# Designing an antibody Fv against a nucleotidyl transferase domain protein

A tryptophan sits at the centre of this binding site, in a helix beside a phenylalanine and an isoleucine. The target is a polymerase nucleotidyl transferase domain-containing protein from Actinomycetes, possibly a single domain of it. All structures and binding changes here are computational predictions, and none has been confirmed by measurement.

Target sequence: MTIDFDTLMPQLRALCEKYDVVELSVFGSVARGSDGPDSDVDLLYLLKPDTQIGLEFFGFQEELEDLLGRKVDVVPKKYLHWFIRDAVLAEAKDLHVAA

Starting Fv: VH: EVHLLESGGNLVQPGGSLRLSCAASGFTFSEYYMSWVRQAPGKGLEWVSGVNVNSGTKDYADAVKGRFTITRDNSKNTLYLQMNSLRAEDTAIYYCAKSELISKRLYIDSWGQGTLVTVSS VL: DIQMTQSPSSLSASVGDRVTITCQASQDINDDLAWYQQKPGKAPELRIYDATSLHTGVPSRFSGSGSGTDFTFTISSLQPEDIATYYCQQNFEPVSTFGPGTKVDIK

Modelled complex:
């Protein structure tokens, strides 16, 4: 992967905790190692049970973009489309999993 | 330019069989989810069946399960619908539909002009 | 299966009027909803995907809103060429379903 997630892990964990995100994974070209410098970062997330999504959740994507220096596409695992589900889950690499 | 051309629609008696074909061009057929959607005269759209790119995963509306079979021949760029045990309620225009992956989801982005199936005594 | 309903079943409006059509899903489908336009005698055409996004080449007078179970399709200023039947569709599950349709006519 061209992004050093290990170096950014403390900041990623803090963002996930701030927004009640219990799982965060990378998929797509970044996860496969086929990304270019302008590629979007595809992230798969899972929220805590019973989390209400409000306007502040749009801040999660924005803060991730600020942290990673790349455009980010956040995809909820709850609503991962059936057509791509197996492929995405097979290539996804965990970045954060809450205890 | 995407082009979908349905054929095989005809008048058939109840209990009869009919095979529809859809000739596809203007895209790499083997890479796209394909489906059939029907519309009875003066009625709304009804999704009938779909087939994944690998021909292994097929889905059917309850109304046609066990009677209709969707298949694809990627070497001929052709989608098929085998319709058996036809009933009057199967009378409709049958559309061939190509789905595009947009924003990580499937949407029908191209339709054929349709072929008319009439099931009547 | 996910059941889709639409309201109204038909409407008549004047050129320039704002037209609103609603669609409801029997369960949460997030924003996995499309709107199709079918002009008389023609095959349907995709207008809105992801509940709110305009498909390529669709005029800006068309818009969509909603998520979860309740969705709205709006034509901000009805034009004569907008005479059609409009359908919502979920593809959240492999077995897709359409709404029953809303016929839009000009007075």
């Amino acid at each position: 992967m061209t992004i050093d997630f290990d170096t950014l892990m403390p900041q990623l964990r803090a963002l996930c905790e701030k927004y009640d995100v219990v799982e965060l994974s990378v998929f797509g070209s970044v996860a496969r190692g086929s990304d270019g410098p302008d590629s979007d970062v595809d992230l798969l997330y899972l929220l805590k049970p019973d989390t209400q999504i409000g306007l502040e959740f749009f801040g999660f994507q924005e803060e991730l973009e600020d942290l990673l220096g790349r455009k980010v596409d956040v995809v909820p695992k709850k609503y991962l489309h059936w057509f791509i589900r197996d492929a995405v889950l097979a290539e996804a690499k965990d970045l954060h999993v809450a205890a | 330019e995407v082009h979908l051309l349905e054929s095989g629609g005809n008048l058939v008696q109840p209990g009869g069989s009919l095979r529809l074909s859809c000739a596809a061009s203007g895209f790499t057929f083997s890479e796209y989810y394909m489906s059939w959607v029907r519309q009875a005269p003066g009625k709304g759209l009804e999704w009938v069946s779909g087939v994944n790119v690998n021909s292994g995963t097929k889905d059917y509306a309850d109304a046609v399960k066990g009677r209709f079979t969707i298949t694809r021949d990627n070497s001929k760029n052709t989608l098929y619908l085998q319709m058996n045990s036809l009933r009057a309620e199967d009378t409709a225009i049958y559309y061939c539909a190509k789905s595009e992956l947009i924003s990580k989801r499937l949407y029908i982005d191209s339709w054929g002009q349709g072929t008319l199936v009439t099931v009547s005594s | 299966d996910i059941q889709m309903t639409q309201s109204p079943s038909s409407l008549s409006a004047s050129v320039g009027d704002r037209v609103t059509i609603t669609c409801q899903a029997s369960q949460d489908i997030n924003d996995d909803l499309a709107w199709y336009q079918q002009k008389p005698g023609k095959a349907p055409e995709l207008r809105i995907y992801d509940a709110t996004s305009l498909h390529t080449g669709v005029p800006s007078r068309f818009s969509g809103s909603g998520s979860g179970t309740d969705f709205t399709f709006t034509i901000s200023s009805l034009q004569p060429e907008d005479i059609a039947t409009y359908y919502c569709q979920q593809n959240f599950e492999p077995v897709s379903t359409f709404g029953p349709g809303t016929k839009v006519d000009i007075k």

Numbering runs sequentially along each chain. Binder residues are labelled VH or VL, and all others belong to the target.

In the starting model, VH Y33, VH L101, VH L106 and VL P94 surround helical W82 and F83. VL D28, VL N30 and VL F92 meet the loop residue Y79, while VH K104 reaches the strand aspartates D42 and D73. Each candidate is built on the best design so far and compared with it.

## VH L101->I + VH R105->N + VL E93->Q + VL P94->F

This candidate is predicted to destabilize the complex strongly and is dropped. Before editing, VH L101 packs against F83 and I84, VH R105 against H81 and VL P94 against W82, which also hydrogen bonds to the VL E93 backbone. No reliable pose emerges afterward, so the loss cannot be traced to one edit.

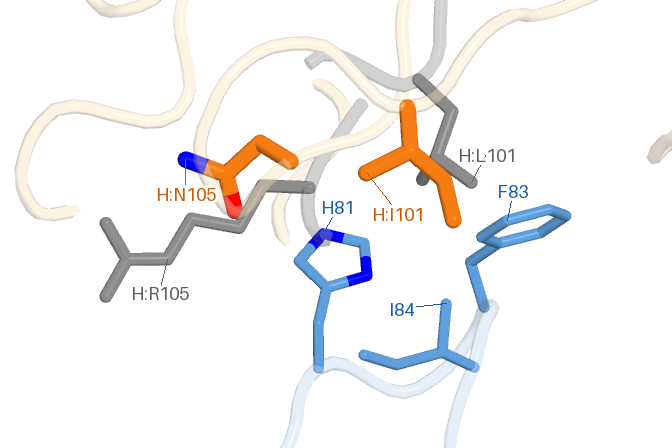
VH L101->I and VH R105->N near H81, F83 and I84, with old side chains gray, new ones orange and target residues blue. Throughout, dashed lines are the polar contacts of just the one model drawn; only those that persist from model to model count as bonds in the text.

## VH N52->F + VL D28->M + VL F92->R

Predicted affinity decreases sharply. VH N52 originally touches F83, while VL D28 hydrogen bonds to Y79 and VL F92 packs against it. The new placement is uncertain, but losing both a hydrogen bond acceptor and an aromatic neighbour could leave Y79 poorly held.

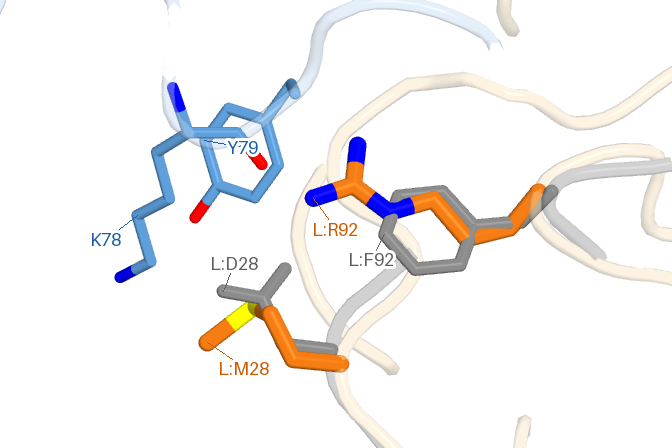
VL F92->R and VL D28->M near K78 and Y79, overlaid on the earlier pose.

## VH L101->P + VH K104->P + VL N30->Y + VL E93->D

Predicted binding is greatly reduced, with no dependable pose. In CDR-H3, VH K104 normally lies along F27, V75 and I84 and forms salt bridges with D42 and D73. Proline offers neither that reach nor that charge, and the paired prolines may distort the loop. The VL edits, beside Y79 and W82, could also contribute.

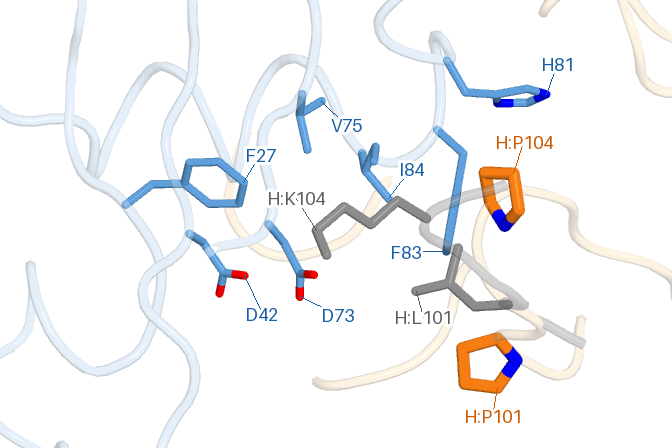
VH K104->P and VH L101->P with F27, D42, D73, V75, F83 and I84.

## VH L106->M + VL D32->H + VL E93->D

Predicted binding is essentially unchanged, so these edits are not kept. VH M106 preserves the packing on H81, W82 and F83 and adds a backbone hydrogen bond to H81. Where VL D32 only grazes H81, histidine packs against it and hydrogen bonds to the Y79 backbone. VL D93 retains the backbone bond to W82. The extra contacts bring no evident gain.

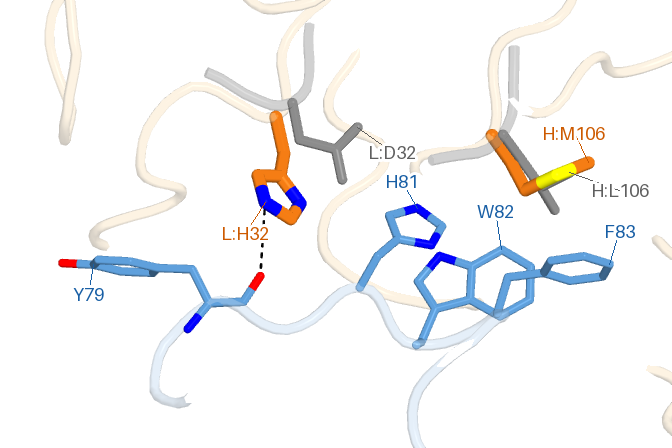
VH L106->M and VL D32->H beside Y79, H81, W82 and F83.

## VL D28->N + VL F92->I

This pair is predicted to destabilize the complex. Both original residues contact Y79, and the candidate cannot be placed with confidence. Asparagine can still hydrogen bond but is uncharged, and isoleucine is hydrophobic but has no ring, so Y79 may prefer the carboxylate, the aromatic face or both.

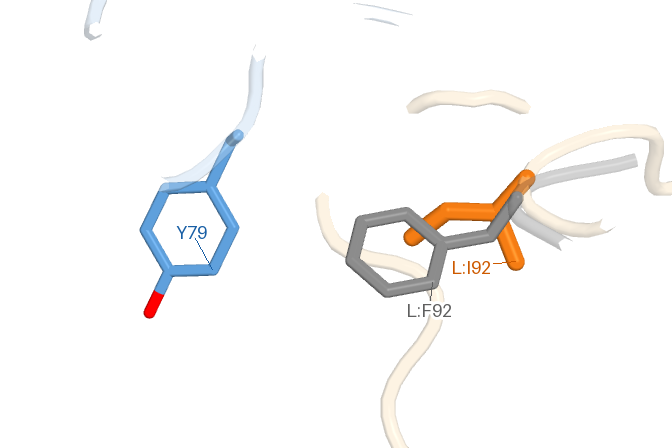
VL F92->I next to Y79.

## VH N52->Q + VH L106->M + VL N30->F + VL D32->L

Predicted affinity stays about level, and the starting design remains the best design so far. The contact at VH 52 moves from F83 to W82, and VH M106 keeps W82 and F83 but loses H81. VL F30 reaches I53 as well as Y79, VL L32 packs against H81, and unedited VL N91 gains a hydrogen bond to H81. Gains and losses may cancel.

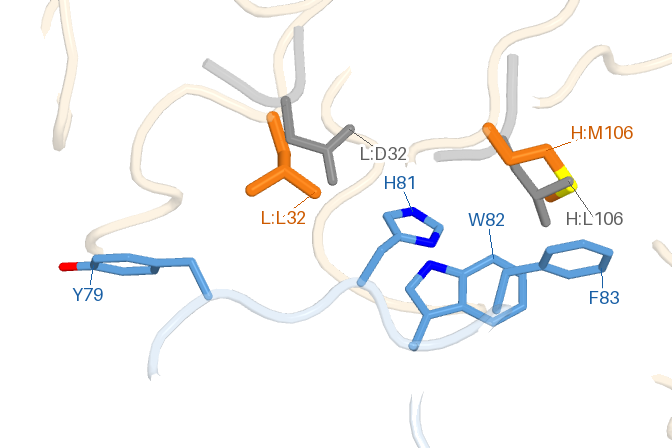
VH L106->M and VL D32->L among Y79, H81, W82 and F83.

## VL D28->P + VL D32->Y + VL E93->L + VL P94->I

A large drop in affinity is predicted, and the binding mode is unresolved. Proline cannot supply the side-chain hydrogen bond from VL D28 to Y79, and tyrosine adds bulk near H81. Replacing VL P94 may also loosen CDR-L3, whose backbone binds W82.

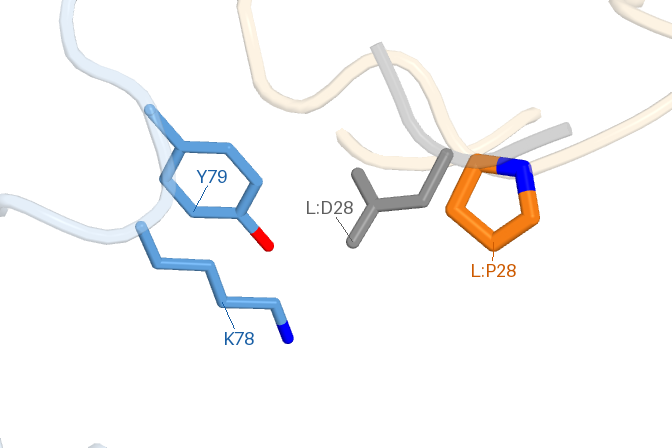
VL D28->P near K78 and Y79, superimposed on the earlier pose.

## VH R105->Q + VL N91->S

These edits are predicted to stabilize the complex, and the candidate becomes the best design so far. VH Q105 packs against H81 as arginine does, and VL S91 keeps the backbone hydrogen bonds to H81 and W82. The contacts do not explain the gain, though smaller side chains might fit more comfortably around H81.

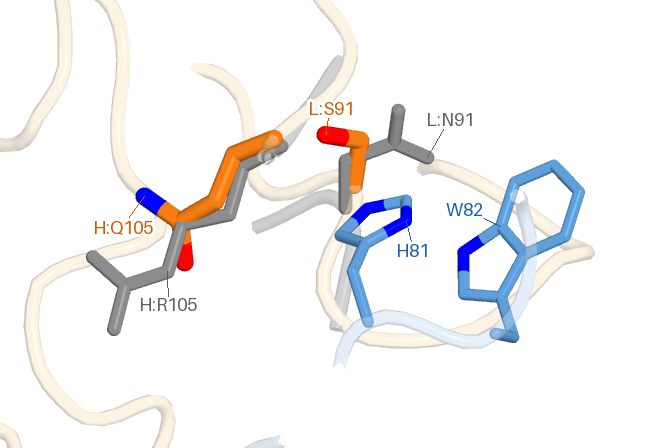
VL N91->S and VH R105->Q beside H81 and W82.

## VL D28->N + VL F92->M

Predicted binding is much reduced, and no trustworthy pose is found. The aspartate and phenylalanine that hold Y79 are again removed together. Flexible methionine does not rescue the combination with VL N28, but which position matters more remains open.

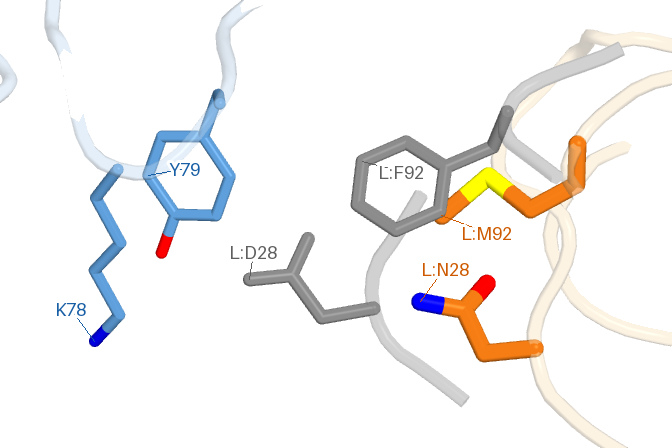
VL F92->M and VL D28->N near K78 and Y79.

## VH N52->D + VH V53->G + VH N54->K + VH Q105->K

Predicted affinity increases, and all four edits carry forward. In CDR-H2, VH D52 keeps the contact with F83, VH G53 gives up valine's contact with it, and VH 54 stays clear of the target before and after. VH K105 still packs against H81. With no new contact at these positions, loop shape or overall electrostatics are only possible explanations.

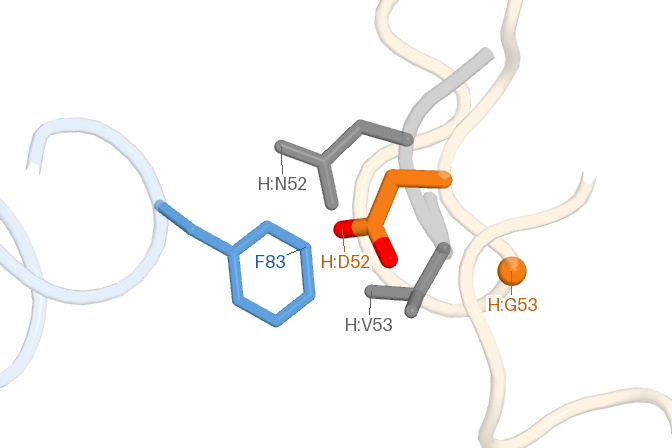
VH N52->D and VH V53->G near F83.

## VH Y33->R + VH L106->F + VL D28->F + VL N30->K

The complex is predicted to be strongly destabilized, and the edits are discarded. VH Y33 and VH L106 normally pack against W82 and F83, with VL D28 and VL N30 against Y79. The resulting pose is unclear, but added charges beside these rings and the lost Y79 hydrogen bond are plausible costs.

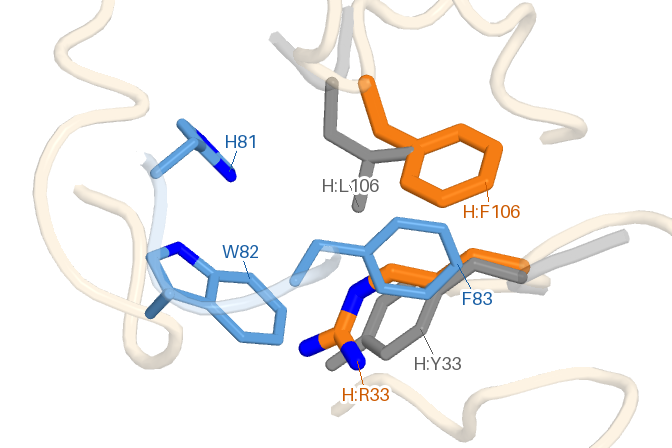
VH L106->F and VH Y33->R with H81, W82 and F83, laid over the earlier pose.

## VL D32->V + VL T52->S + VL E93->T

Predicted binding is improved, making this the best design so far. VL D32 hydrogen bonds to H81 in the preceding design, whereas valine only brushes it. VL 52 has no stable target contact in either form, and VL T93 preserves the backbone bond to W82. Shedding acidic side chains may help against this acidic target, although the contacts themselves show no gain.

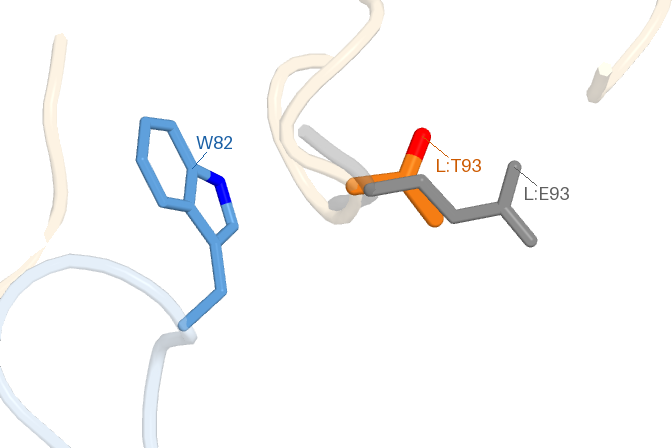
VL E93->T beside W82.

## VH Y33->L + VL N30->L + VL T93->S

Predicted affinity falls steeply, leaving no credible pose. Leucine lacks the broad ring that VH Y33 lays against W82 and F83, a likely cost. The other edits alter a polar neighbour of Y79 and the residue whose backbone binds W82, so the cause is not isolated.

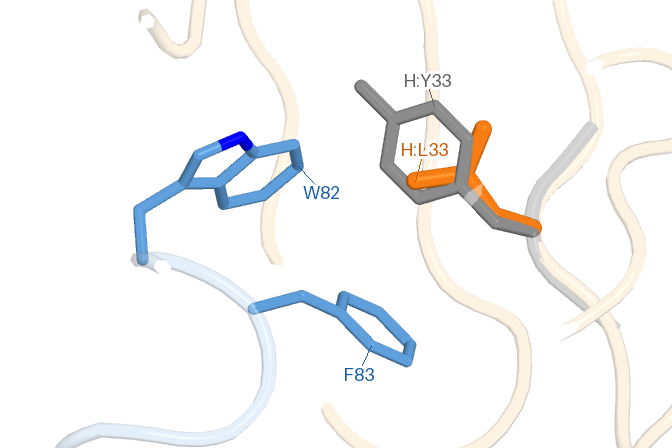
VH Y33->L with W82 and F83, overlaid on the earlier pose.

## VH Y33->L + VH K104->Y

This combination is predicted to weaken binding greatly. Its placement is unreliable, but tyrosine cannot reproduce the salt bridges from VH K104 to D42 and D73. The ring against W82 and F83 is removed too, and either loss could be responsible.

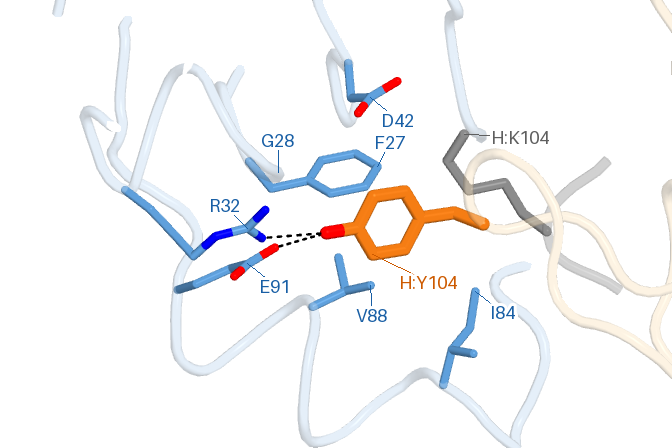
VH K104->Y with F27, D42 and I84 among the surrounding target residues.

## VH D59->H + VL S91->Q + VL P94->L

Predicted binding is reduced, so the edits are not adopted. VH H59 packs against W82, which aspartate scarcely reaches. VL Q91 keeps the backbone bonds to H81 and W82, and VL L94 still touches W82. The contacts give no reason for the decline; crowding or the loss of proline's rigidity might account for it.

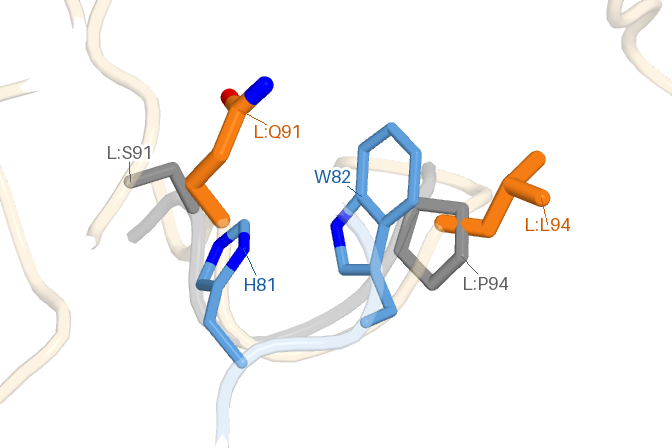
VL S91->Q and VL P94->L around H81 and W82.

## VH K105->T + VL N30->W

Predicted affinity decreases substantially, and no pose is well supported. Threonine may be too short to replace VH K105 against H81. Tryptophan may fit poorly where VL N30 meets Y79, although phenylalanine is accommodated there in an earlier combination.

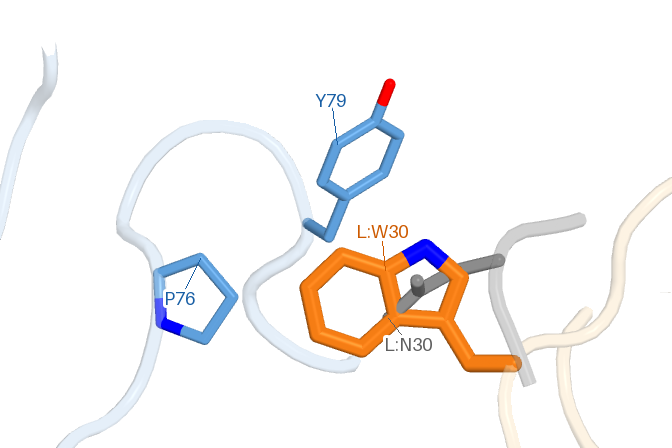
VL N30->W near P76 and Y79.

## The final design

The best design overall carries VH N52->D + VH V53->G + VH N54->K + VH R105->K + VL D32->V + VL T52->S + VL N91->S + VL E93->T. Its predicted binding is greatly improved over the start, with moderate confidence in the modelled interface.

Final Fv: VH: EVHLLESGGNLVQPGGSLRLSCAASGFTFSEYYMSWVRQAPGKGLEWVSGVDGKSGTKDYADAVKGRFTITRDNSKNTLYLQMNSLRAEDTAIYYCAKSELISKKLYIDSWGQGTLVTVSS VL: DIQMTQSPSSLSASVGDRVTITCQASQDINDVLAWYQQKPGKAPELRIYDASSLHTGVPSRFSGSGSGTDFTFTISSLQPEDIATYYCQQSFTPVSTFGPGTKVDIK

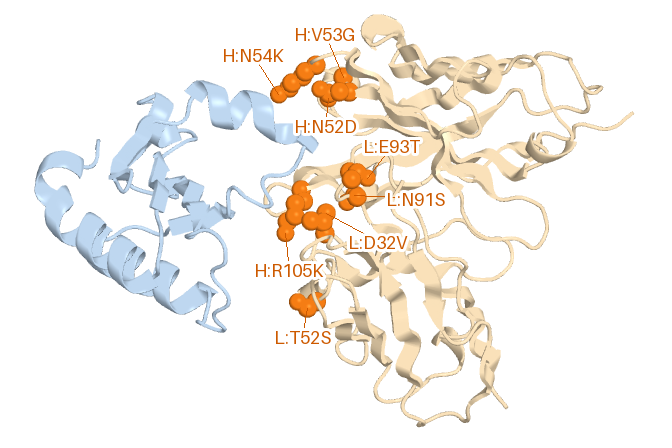
The final complex, with the target pale blue, the binder pale orange and side chains that differ from the start as orange spheres.

## What the target wants from a binder

The predictions favor aromatic and hydrophobic packing around W82, F83 and I84, supplied by VH Y33, VH L101, VH L106 and VL P94. They favor a long cation at VH 104 for D42 and D73, and a long polar side chain at VH 105 against H81. Y79 is best served by VL D28 and VL F92, with VL N30 alongside. VL 91 and VL 93 bind through their backbones, and small serine and threonine suit them.

Edits to avoid are those replacing VH Y33, VH L101, VH K104, VL D28, VL F92 or VL P94, since every candidate that does so has lower predicted affinity. All edits are tested in combination, so these preferences are inferences. Extra contacts alone are no guide: the predicted gains come from adjustments that leave the central interactions in place.